# Antibody Fv variants against a SirA-like protein

The target is a SirA-like protein from Eubacteriales.

Target sequence: MYELDCLGDMCPIPIMKLKQCKQIKEKGGQLKLVTDHSCVVESISDYCRKQKLQIHVVEPMNGIWELYIEN

Starting Fv, with heavy (H:) and light (L:) chains each numbered sequentially: VH: EVQLVQSGAEVKKPGSSVKVSCKASGYTFTSYHMHWVRQAPGQGLEWIGEIYTGDGKANYNQKFKDRATLTVDKSTSTAYMELSSLRSEDTAVYYCARWYYDDDTDEITAIWGQGTLVTVSS VL: DIQMTQSPSSVSASVGDRVTITCKASQGDPYLTAWYQQKPGKSPKLLIYAIDGLASGVPSRFSDSGSGTDFTLTISSLQPEDFATYFCQQWGKYSLTFGGGTKVEIK

A model of the two together, with the target as the first chain:
């Protein structure tokens, strides 16, 4: 699975990287996005809802999120 | 509406410390990072650091790492920036700020506090 | 980490003029940039970001461009309300870096 490492990236950077990511554009495409900025979790979740992408969010440590995204 | 309201102006002596507050309203305080930026008179903007308000974990600009402390009080939705060992060059307006992506407008939004003037003089 | 050099430091211009402001970063990506407007006594306001991402309510006379580490803000026809100081900004890993500012003054 492609991993988009967004640790240290502030808003709006991770959403812009995701929008350009080819791994999610085709049906069945998958990626994992990793962030430590909470505004990223909100923005990515809302984007996925609008784009009809599946998203699963886990917080393995406080303040670190893993976003599993599938087309 | 989202608002960031900062504490009032302060006059400090060299060698002392200052603690500036930033009270947030209009959003879920514990779910976001708060940033601190300063601006010396007639100068540009300088990032001090950020803090995740949910767990209090902070990241600092290396320039300030030894003198700045960022904290939060979840019960009052207030962020704090403390700067120690003050010098005259620390005279500046200190801002709290928040960036986020607004999914309704597909736009980036930046919200700034009104600023707090800290003057360091003997 | 990222050093920003903004030029010019000031420009004297008339209403209707085309104004161009340039920033050079020690490292960077045009999509990791933003531009701010600041009037005396006020907090900065986000104008434009990530190449042609206009903030809400910002007129279309503002545009940006970038190649490699060079970034440009353009005001196509200066208006009276545009006399202000402008700052570039770059997002880095755990960092925000601002340019030194450009004061746009009436000629």
């Amino acid at each position: 699975m492609y991993e988009l490492d967004c640790l240290g990236d502030m808003c709006p950077i991770p959403i812009m990287k995701l929008k350009q990511c080819k791994q999610i554009k085709e049906k069945g495409g998958q990626l994992k996005l990793v962030t430590d900025h909470s505004c990223v979790v909100e923005s990515i979740s809302d984007y996925c809802r609008k784009q009809k992408l599946q998203i699963h969010v886990v917080e393995p440590m406080n303040g670190i999120w893993e976003l599993y995204i599938e087309n | 509406e989202v608002q960031l309201v900062q504490s009032g102006a302060e006059v400090k002596k060299p060698g002392s410390s200052v603690k500036v507050s930033c009270k947030a309203s209009g959003y879920t305080f514990t779910s976001y990072h708060m940033h601190w930026v300063r601006q010396a008179p007639g100068q540009g903007l300088e990032w001090i650091g950020e803090i995740y308000t949910g767990d209090g974990k902070a990241n600092y600009n290396q320039k300030f790492k030894d003198r700045a402390t960022l904290t939060v009080d979840k019960s009052t939705s207030t962020a704090y920036m403390e700067l120690s060992s003050l010098r005259s060059e620390d005279t500046a307006v200190y801002y709290c700020a928040r960036w986020y992506y607004d999914d309704d407008t597909d736009e980036i939004t930046a919200i700034w506090g009104q600023g707090t003037l800290v003057t360091v003089s003997s | 980490d990222i050093q920003m050099t903004q030029s010019p430091s000031s420009v004297s211009a008339s209403v209707g003029d085309r104004v161009t402001i340039t920033c050079k970063a020690s490292q960077g990506d045009p999509y990791l940039t933003a531009w701010y407007q600041q009037k005396p006594g006020k907090s900065p306001k986000l104008l434009i970001y990530a190449i042609d991402g206009l903030a809400s309510g910002v007129p279309s006379r503002f545009s940006d461009s970038g190649s490699g580490t060079d970034f440009t803000l353009t005001i196509s026809s200066l208006q009276p309300e545009d006399f202000a100081t402008y700052f570039c900004q770059q997002w880095g890993k755990y960092s925000l870096t601002f340019g030194g500012g450009t004061k746009v003054e009436i000629k």

All structures and binding outcomes here are a model's predictions, not laboratory measurements.

## CDR-L3 and the target loop around Gly8

The starting Fv is the first reference, the best design so far against which a variant is judged. Replacing L:Gly92 with Asn and L:Lys93 with Val leaves the modelled interaction about as strong, and neither is kept. L:Lys93 forms a salt bridge with target Asp9 and hydrogen bonds to the backbone of Asp5 and Leu7 (unprefixed residues are the target's). Valine retains only the packing against Gly8, while position L:92 grazes Gly8 either way. The lysine also lies near the positive Lys17, so relief of that repulsion may offset some of the loss.

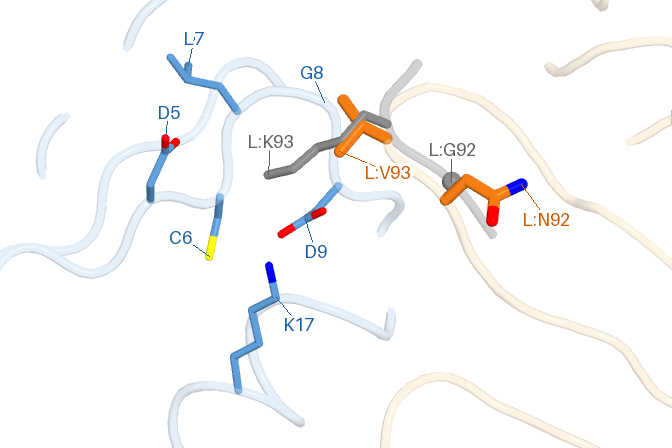
L:Gly92 to Asn and L:Lys93 to Val beside Asp5 through Asp9 and Lys17, with old side chains gray, new ones orange and target residues blue. Each close-up shows one of several predicted models, with close polar atoms joined by dashes; the text goes by what most predictions agree on, which may be fewer bonds.

With L:Tyr94 to Leu, predicted binding hardly moves and the reference stands. Leucine gives up the tyrosine's packing and hydrogen bond with Asp36, while H:Ser31 gains a hydrogen bond to Glu42. The main-chain hydrogen bond and packing with Gly8 survive, which may be why the ring is dispensable.

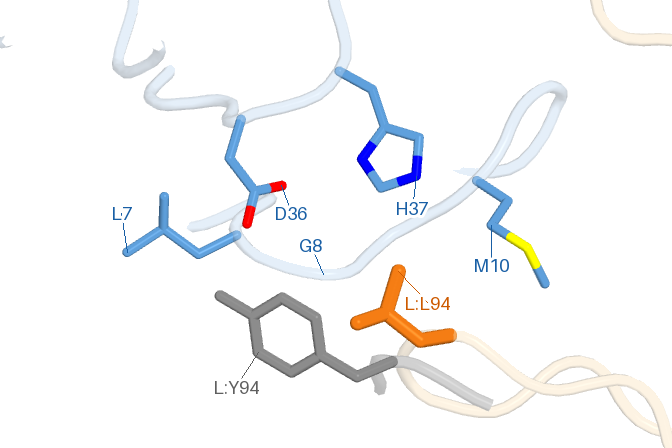
L:Tyr94 to Leu near Gly8, Asp36 and His37.

## The heavy-chain side of the interface

Two CDR-H3 replacements, H:Tyr101 to Asp and H:Asp103 to Ile, give a variant about as likely to bind, by the model, and are not carried forward. Aspartate at H:101 still touches Ile15 but loses Ser43 and the hydrogen bond to Lys19. Isoleucine at H:103 keeps the contacts with Asp46 and Lys50 and adds Tyr47, and H:Tyr52 gains a hydrogen bond to Ser38. Gains and losses may cancel, though the pair cannot be separated.

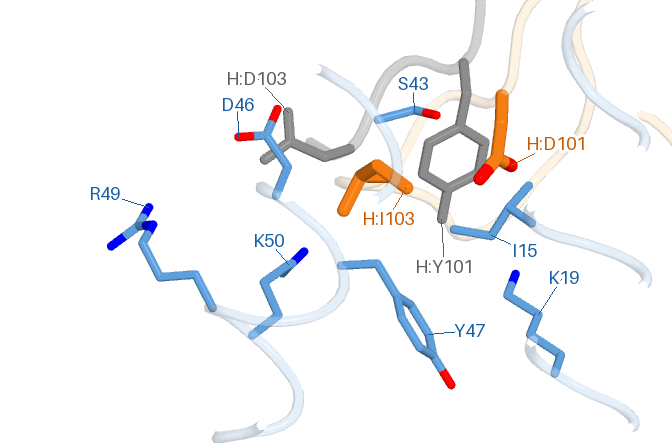
H:Tyr101 to Asp and H:Asp103 to Ile among Ile15, Lys19, Asp46, Tyr47 and Lys50.

When H:Ser31 to Arg in CDR-H1 is combined with L:Ala55 to Pro in CDR-L2, the modelled interaction gets stronger, and this variant becomes the reference. The serine's backbone hydrogen bond to Ser38 gives way to a salt bridge with Asp46, as suits a long, positive side chain facing an acidic helix. Elsewhere H:Tyr101 reaches Met16, L:Tyr31 engages Ile13 and the Met16 backbone, and H:Asp103 stops packing against Lys50. Position L:55 has no lasting target contact as either residue. Arginine is thus the likelier contributor, but an indirect effect of proline cannot be excluded.

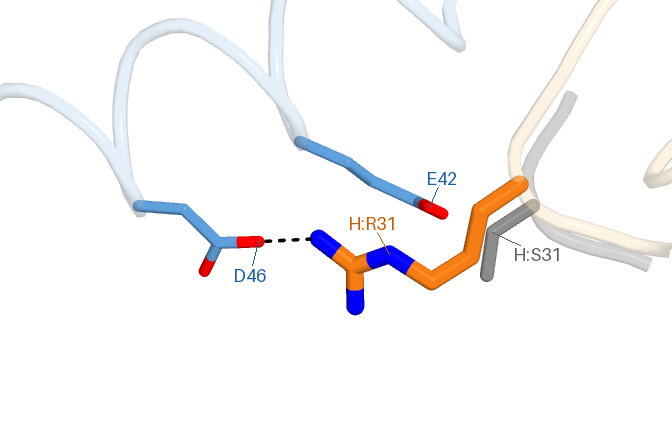
H:Ser31 to Arg beside Glu42 and Asp46, with the old binder laid onto the new pose.

H:Glu50 to Met, in CDR-H2, makes the Fv more likely to bind, by the model, and joins the reference. The glutamate, which bonds to His37 in the starting Fv, by now rests against Met10. Methionine does the same, while H:His33 gains contact with Met10 and Cys11 and H:Tyr52 loses its packing against Ser38. A nonpolar neighbour probably suits Met10 better, since burying a carboxylate means stripping away its water.

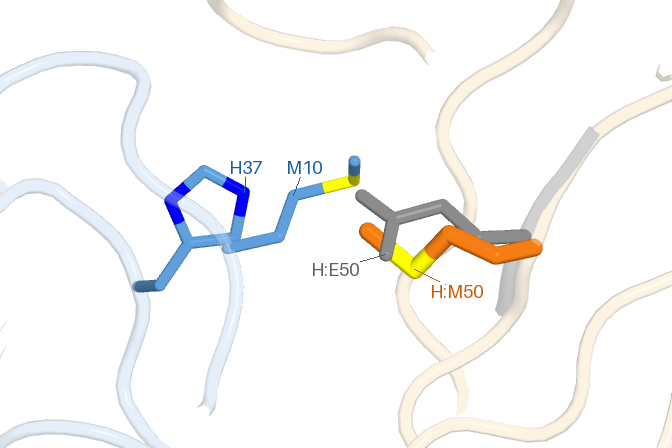
H:Glu50 to Met next to Met10 and His37.

In the same loop, H:Asp55 to Asn weakens the modelled interaction, so aspartate stays. It hydrogen bonds to Ser38, whereas asparagine holds no steady contact. The charged group is plausibly the better acceptor here. Other shifts may also count: L:Tyr31 loses Ile13 and Met16, although H:His33, H:Tyr52 and H:Asp103 gain contacts with His37, Ser38 and Lys50, respectively.

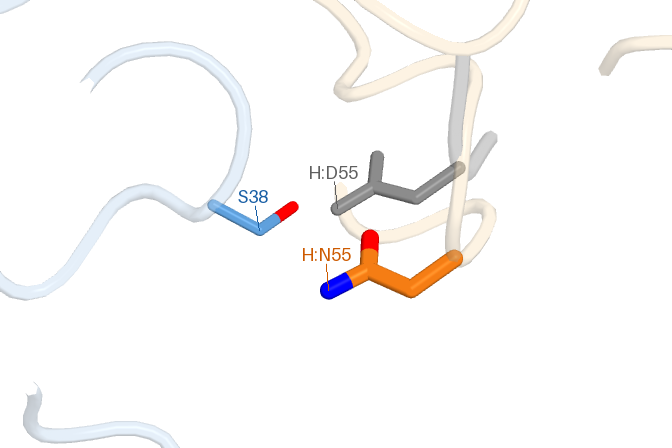
H:Asp55 to Asn beside Ser38.

The modelled interaction for H:Ile108 to Leu, in CDR-H3, is stronger, and leucine enters the reference. Isoleucine lies against Met16, whereas leucine only brushes Pro12 and Met16, and H:Tyr101 loses its packing against Lys19. These contacts do not explain the gain.

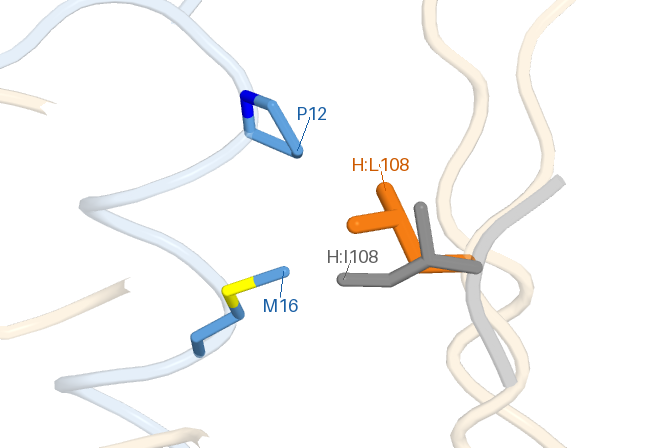
H:Ile108 to Leu near Pro12 and Met16.

## The light chain and CDR-H3, from Gly8 to Gln20

Changing L:Lys93 to Gly leaves the Fv less likely to bind, by the model, and the lysine is retained. The Asp9 salt bridge, the hydrogen bond to the Leu7 backbone and the packing along Gly8 and Asp9 give way to glancing contacts. Further off, H:Asn59 loses its hydrogen bond to His37, H:His33 its contact with Cys11, and L:Tyr31 its bond to the Met16 backbone. Since valine is tolerated in the earlier variant, lost packing or added loop flexibility may matter as much as lost charge.

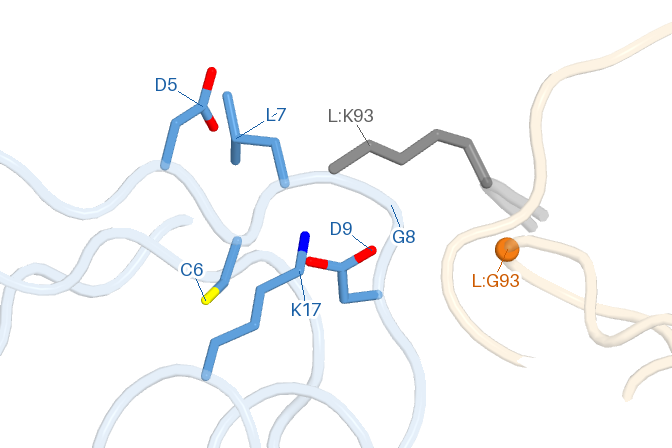
L:Lys93 to Gly beside Leu7, Gly8, Asp9 and Lys17.

Pairing L:Leu32 to Phe in CDR-L1 with L:Lys93 to Met gives a weaker modelled interaction, and both are dropped. Phenylalanine covers Ile13 and Met16 as leucine does. Methionine keeps Gly8 but loses Asp9 and Leu7, much like valine. Those polar contacts may matter more in this reference, or the larger ring may fit less well; the variant cannot tell which.

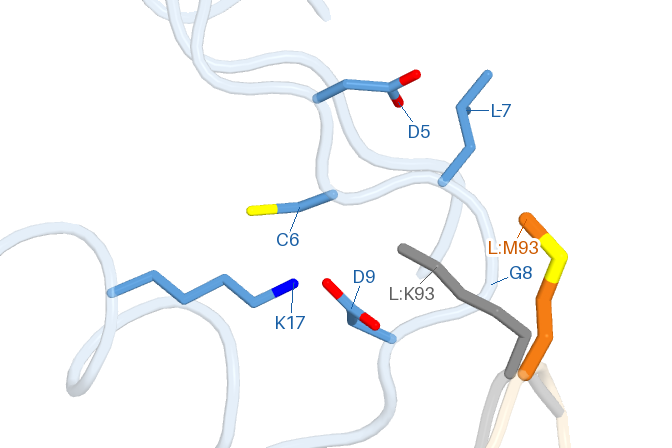
L:Lys93 to Met beside Leu7, Gly8, Asp9 and Lys17.

L:Tyr31 to Phe, in CDR-L1, has little effect on predicted binding and is not adopted. Removing the hydroxyl removes hydrogen bonds to Gln20 and the backbone of Met16 and Lys17, but the ring still lies across Ile13, Met16 and Lys17 and also meets Gln20. H:Trp47 gains contact with Met10, and L:Tyr94 loses a hydrogen bond to Gly8. Aromatic packing on this helix appears to be sufficient.

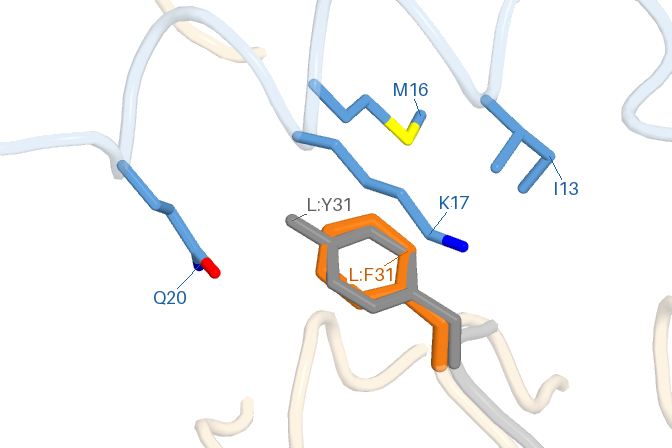
L:Tyr31 to Phe over Ile13, Met16, Lys17 and Gln20.

After L:Ser95 to Thr in CDR-L3, the modelled interaction is essentially unchanged, so serine remains. Both residues only skim Met10, and the extra methyl group finds no new contact.

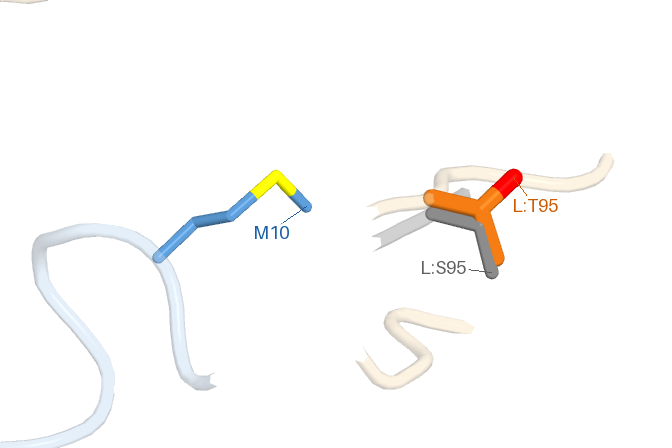
L:Ser95 to Thr near Met10.

The CDR-L2 variant L:Asp52 to Asn is about as likely to bind as the reference, by the model, and does not displace it. A faint contact with Gln20 becomes a hydrogen bond. Such a bond may earn little because both amides could otherwise bond to water.

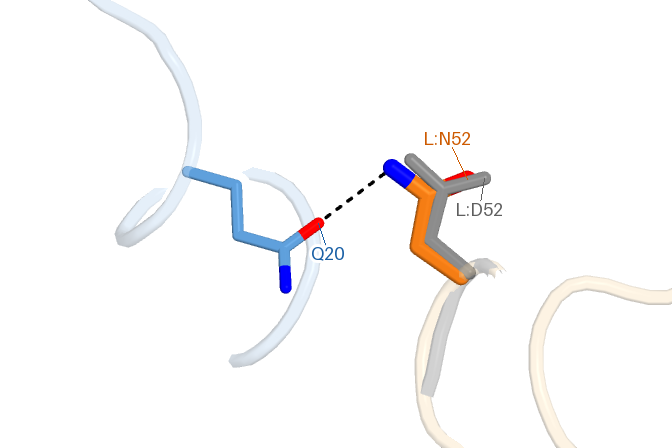
L:Asp52 to Asn beside Gln20.

Next door, L:Ile51 to Val leaves predicted binding level, and isoleucine is kept. Both side chains rest on Met16, suggesting that the smaller one supplies enough nonpolar surface.

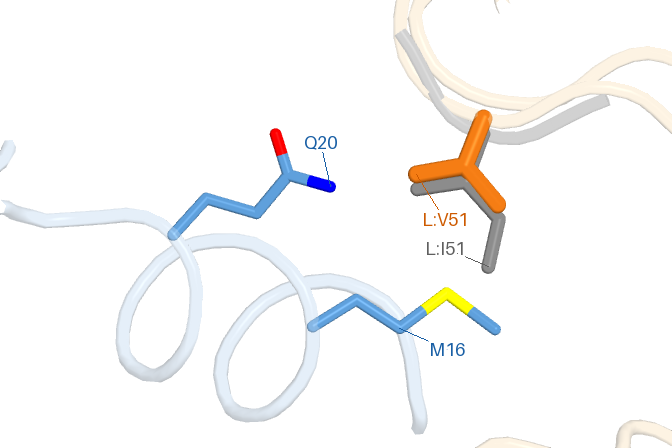
L:Ile51 to Val near Met16 and Gln20.

In CDR-H3, H:Glu107 to Leu makes no appreciable difference to the modelled interaction and is set aside. Neither residue stays in contact with the target. L:Tyr31 loses its hydrogen bond to Gln20, another sign that this bond is probably expendable.

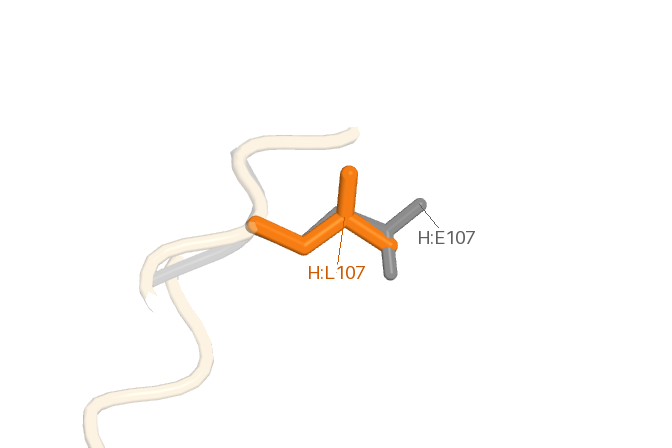
H:Glu107 to Leu, with no target residue close enough to be drawn.

With L:Tyr31 to Trp, the model again finds binding about equally likely, and tyrosine stays. The indole covers Ile13, Met16, Lys17 and Gln20 without the tyrosine's hydrogen bonds. New packing appears between H:His33 and His37, H:Trp47 and Met10, and H:Leu108 and Met16, with no net benefit. The helix seems to accept any of the three aromatic side chains.

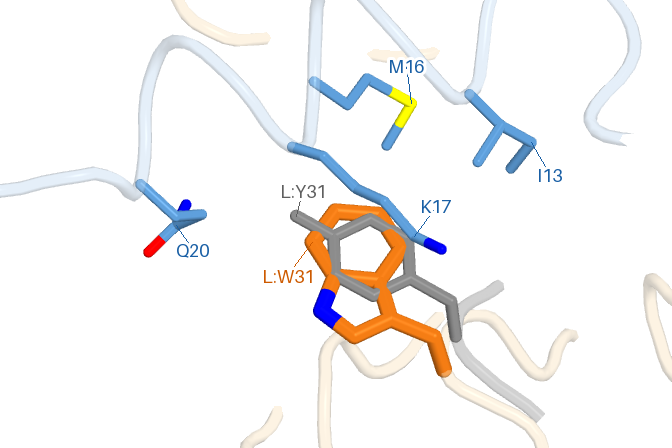
L:Tyr31 to Trp over Ile13, Met16, Lys17 and Gln20.

## CDR-L3 and the target loop at Asp36

L:Tyr94 to Arg keeps the modelled interaction at much the same strength and is not taken up. Arginine trades the tyrosine's hydrogen bond with Asp36 for a salt bridge, and loses the ring's packing against Asp36 and His37 and the side-chain bond to the Gly8 backbone. As with leucine, the main-chain bond and packing with Gly8 persist, which may account for the tolerance.

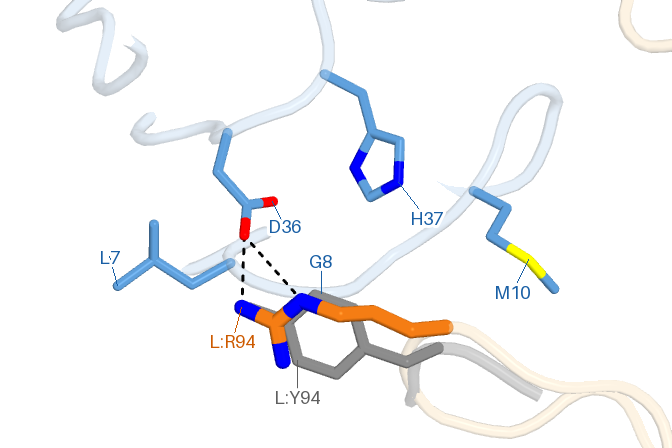
L:Tyr94 to Arg near Gly8, Asp36 and His37.

## The whole interface

The best design carries H:Ser31 to Arg, H:Glu50 to Met, H:Ile108 to Leu and L:Ala55 to Pro. By the model, it is far more likely to bind than the starting Fv, and its interface is predicted with confidence.

Final sequence: VH: EVQLVQSGAEVKKPGSSVKVSCKASGYTFTRYHMHWVRQAPGQGLEWIGMIYTGDGKANYNQKFKDRATLTVDKSTSTAYMELSSLRSEDTAVYYCARWYYDDDTDELTAIWGQGTLVTVSS VL: DIQMTQSPSSVSASVGDRVTITCKASQGDPYLTAWYQQKPGKSPKLLIYAIDGLPSGVPSRFSDSGSGTDFTLTISSLQPEDFATYFCQQWGKYSLTFGGGTKVEIK

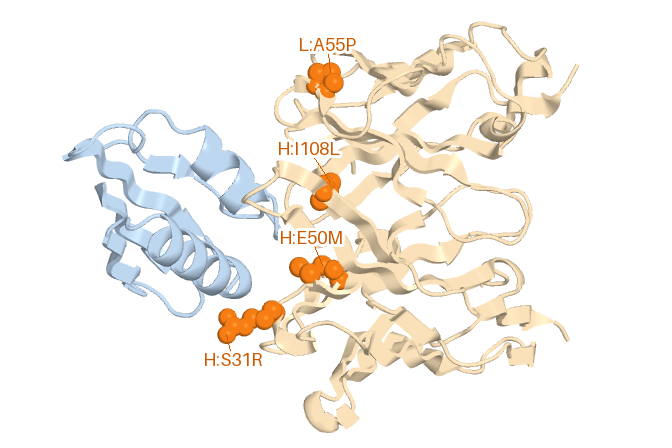
The whole final complex, with the target pale blue, the binder pale orange and side chains that differ from the start as orange spheres.

The predictions favor a nonpolar centre. Target Met10 is surrounded by H:His33, H:His35, H:Met50, L:Trp91 and L:Leu96, with methionine preferred to glutamate at H:50. The patch formed by Pro12, Ile13, Ile15 and Met16 takes aromatic and aliphatic side chains from H:Tyr101, L:Tyr31, L:Leu32, L:Ile51 and L:Trp91. Tyrosine, phenylalanine and tryptophan all serve at L:31, while leucine is favored over isoleucine at H:108 for reasons the contacts leave open.

Around that centre, the favored design matches the target's charges. H:Arg31, tested only together with L:Pro55, faces Glu42 and Asp46. H:Asp103 and H:Asp104 meet Lys50, H:Asp106 meets Lys19, and L:Lys93 pairs with Asp9, while H:Asp55 hydrogen bonds to Ser38.

The predictions argue against asparagine at H:55, glycine at L:93, and phenylalanine at L:32 combined with methionine at L:93. They offer little reward for a new hydrogen bond at L:52 or a salt bridge at L:94, so an added polar contact is not by itself a reason to expect stronger binding.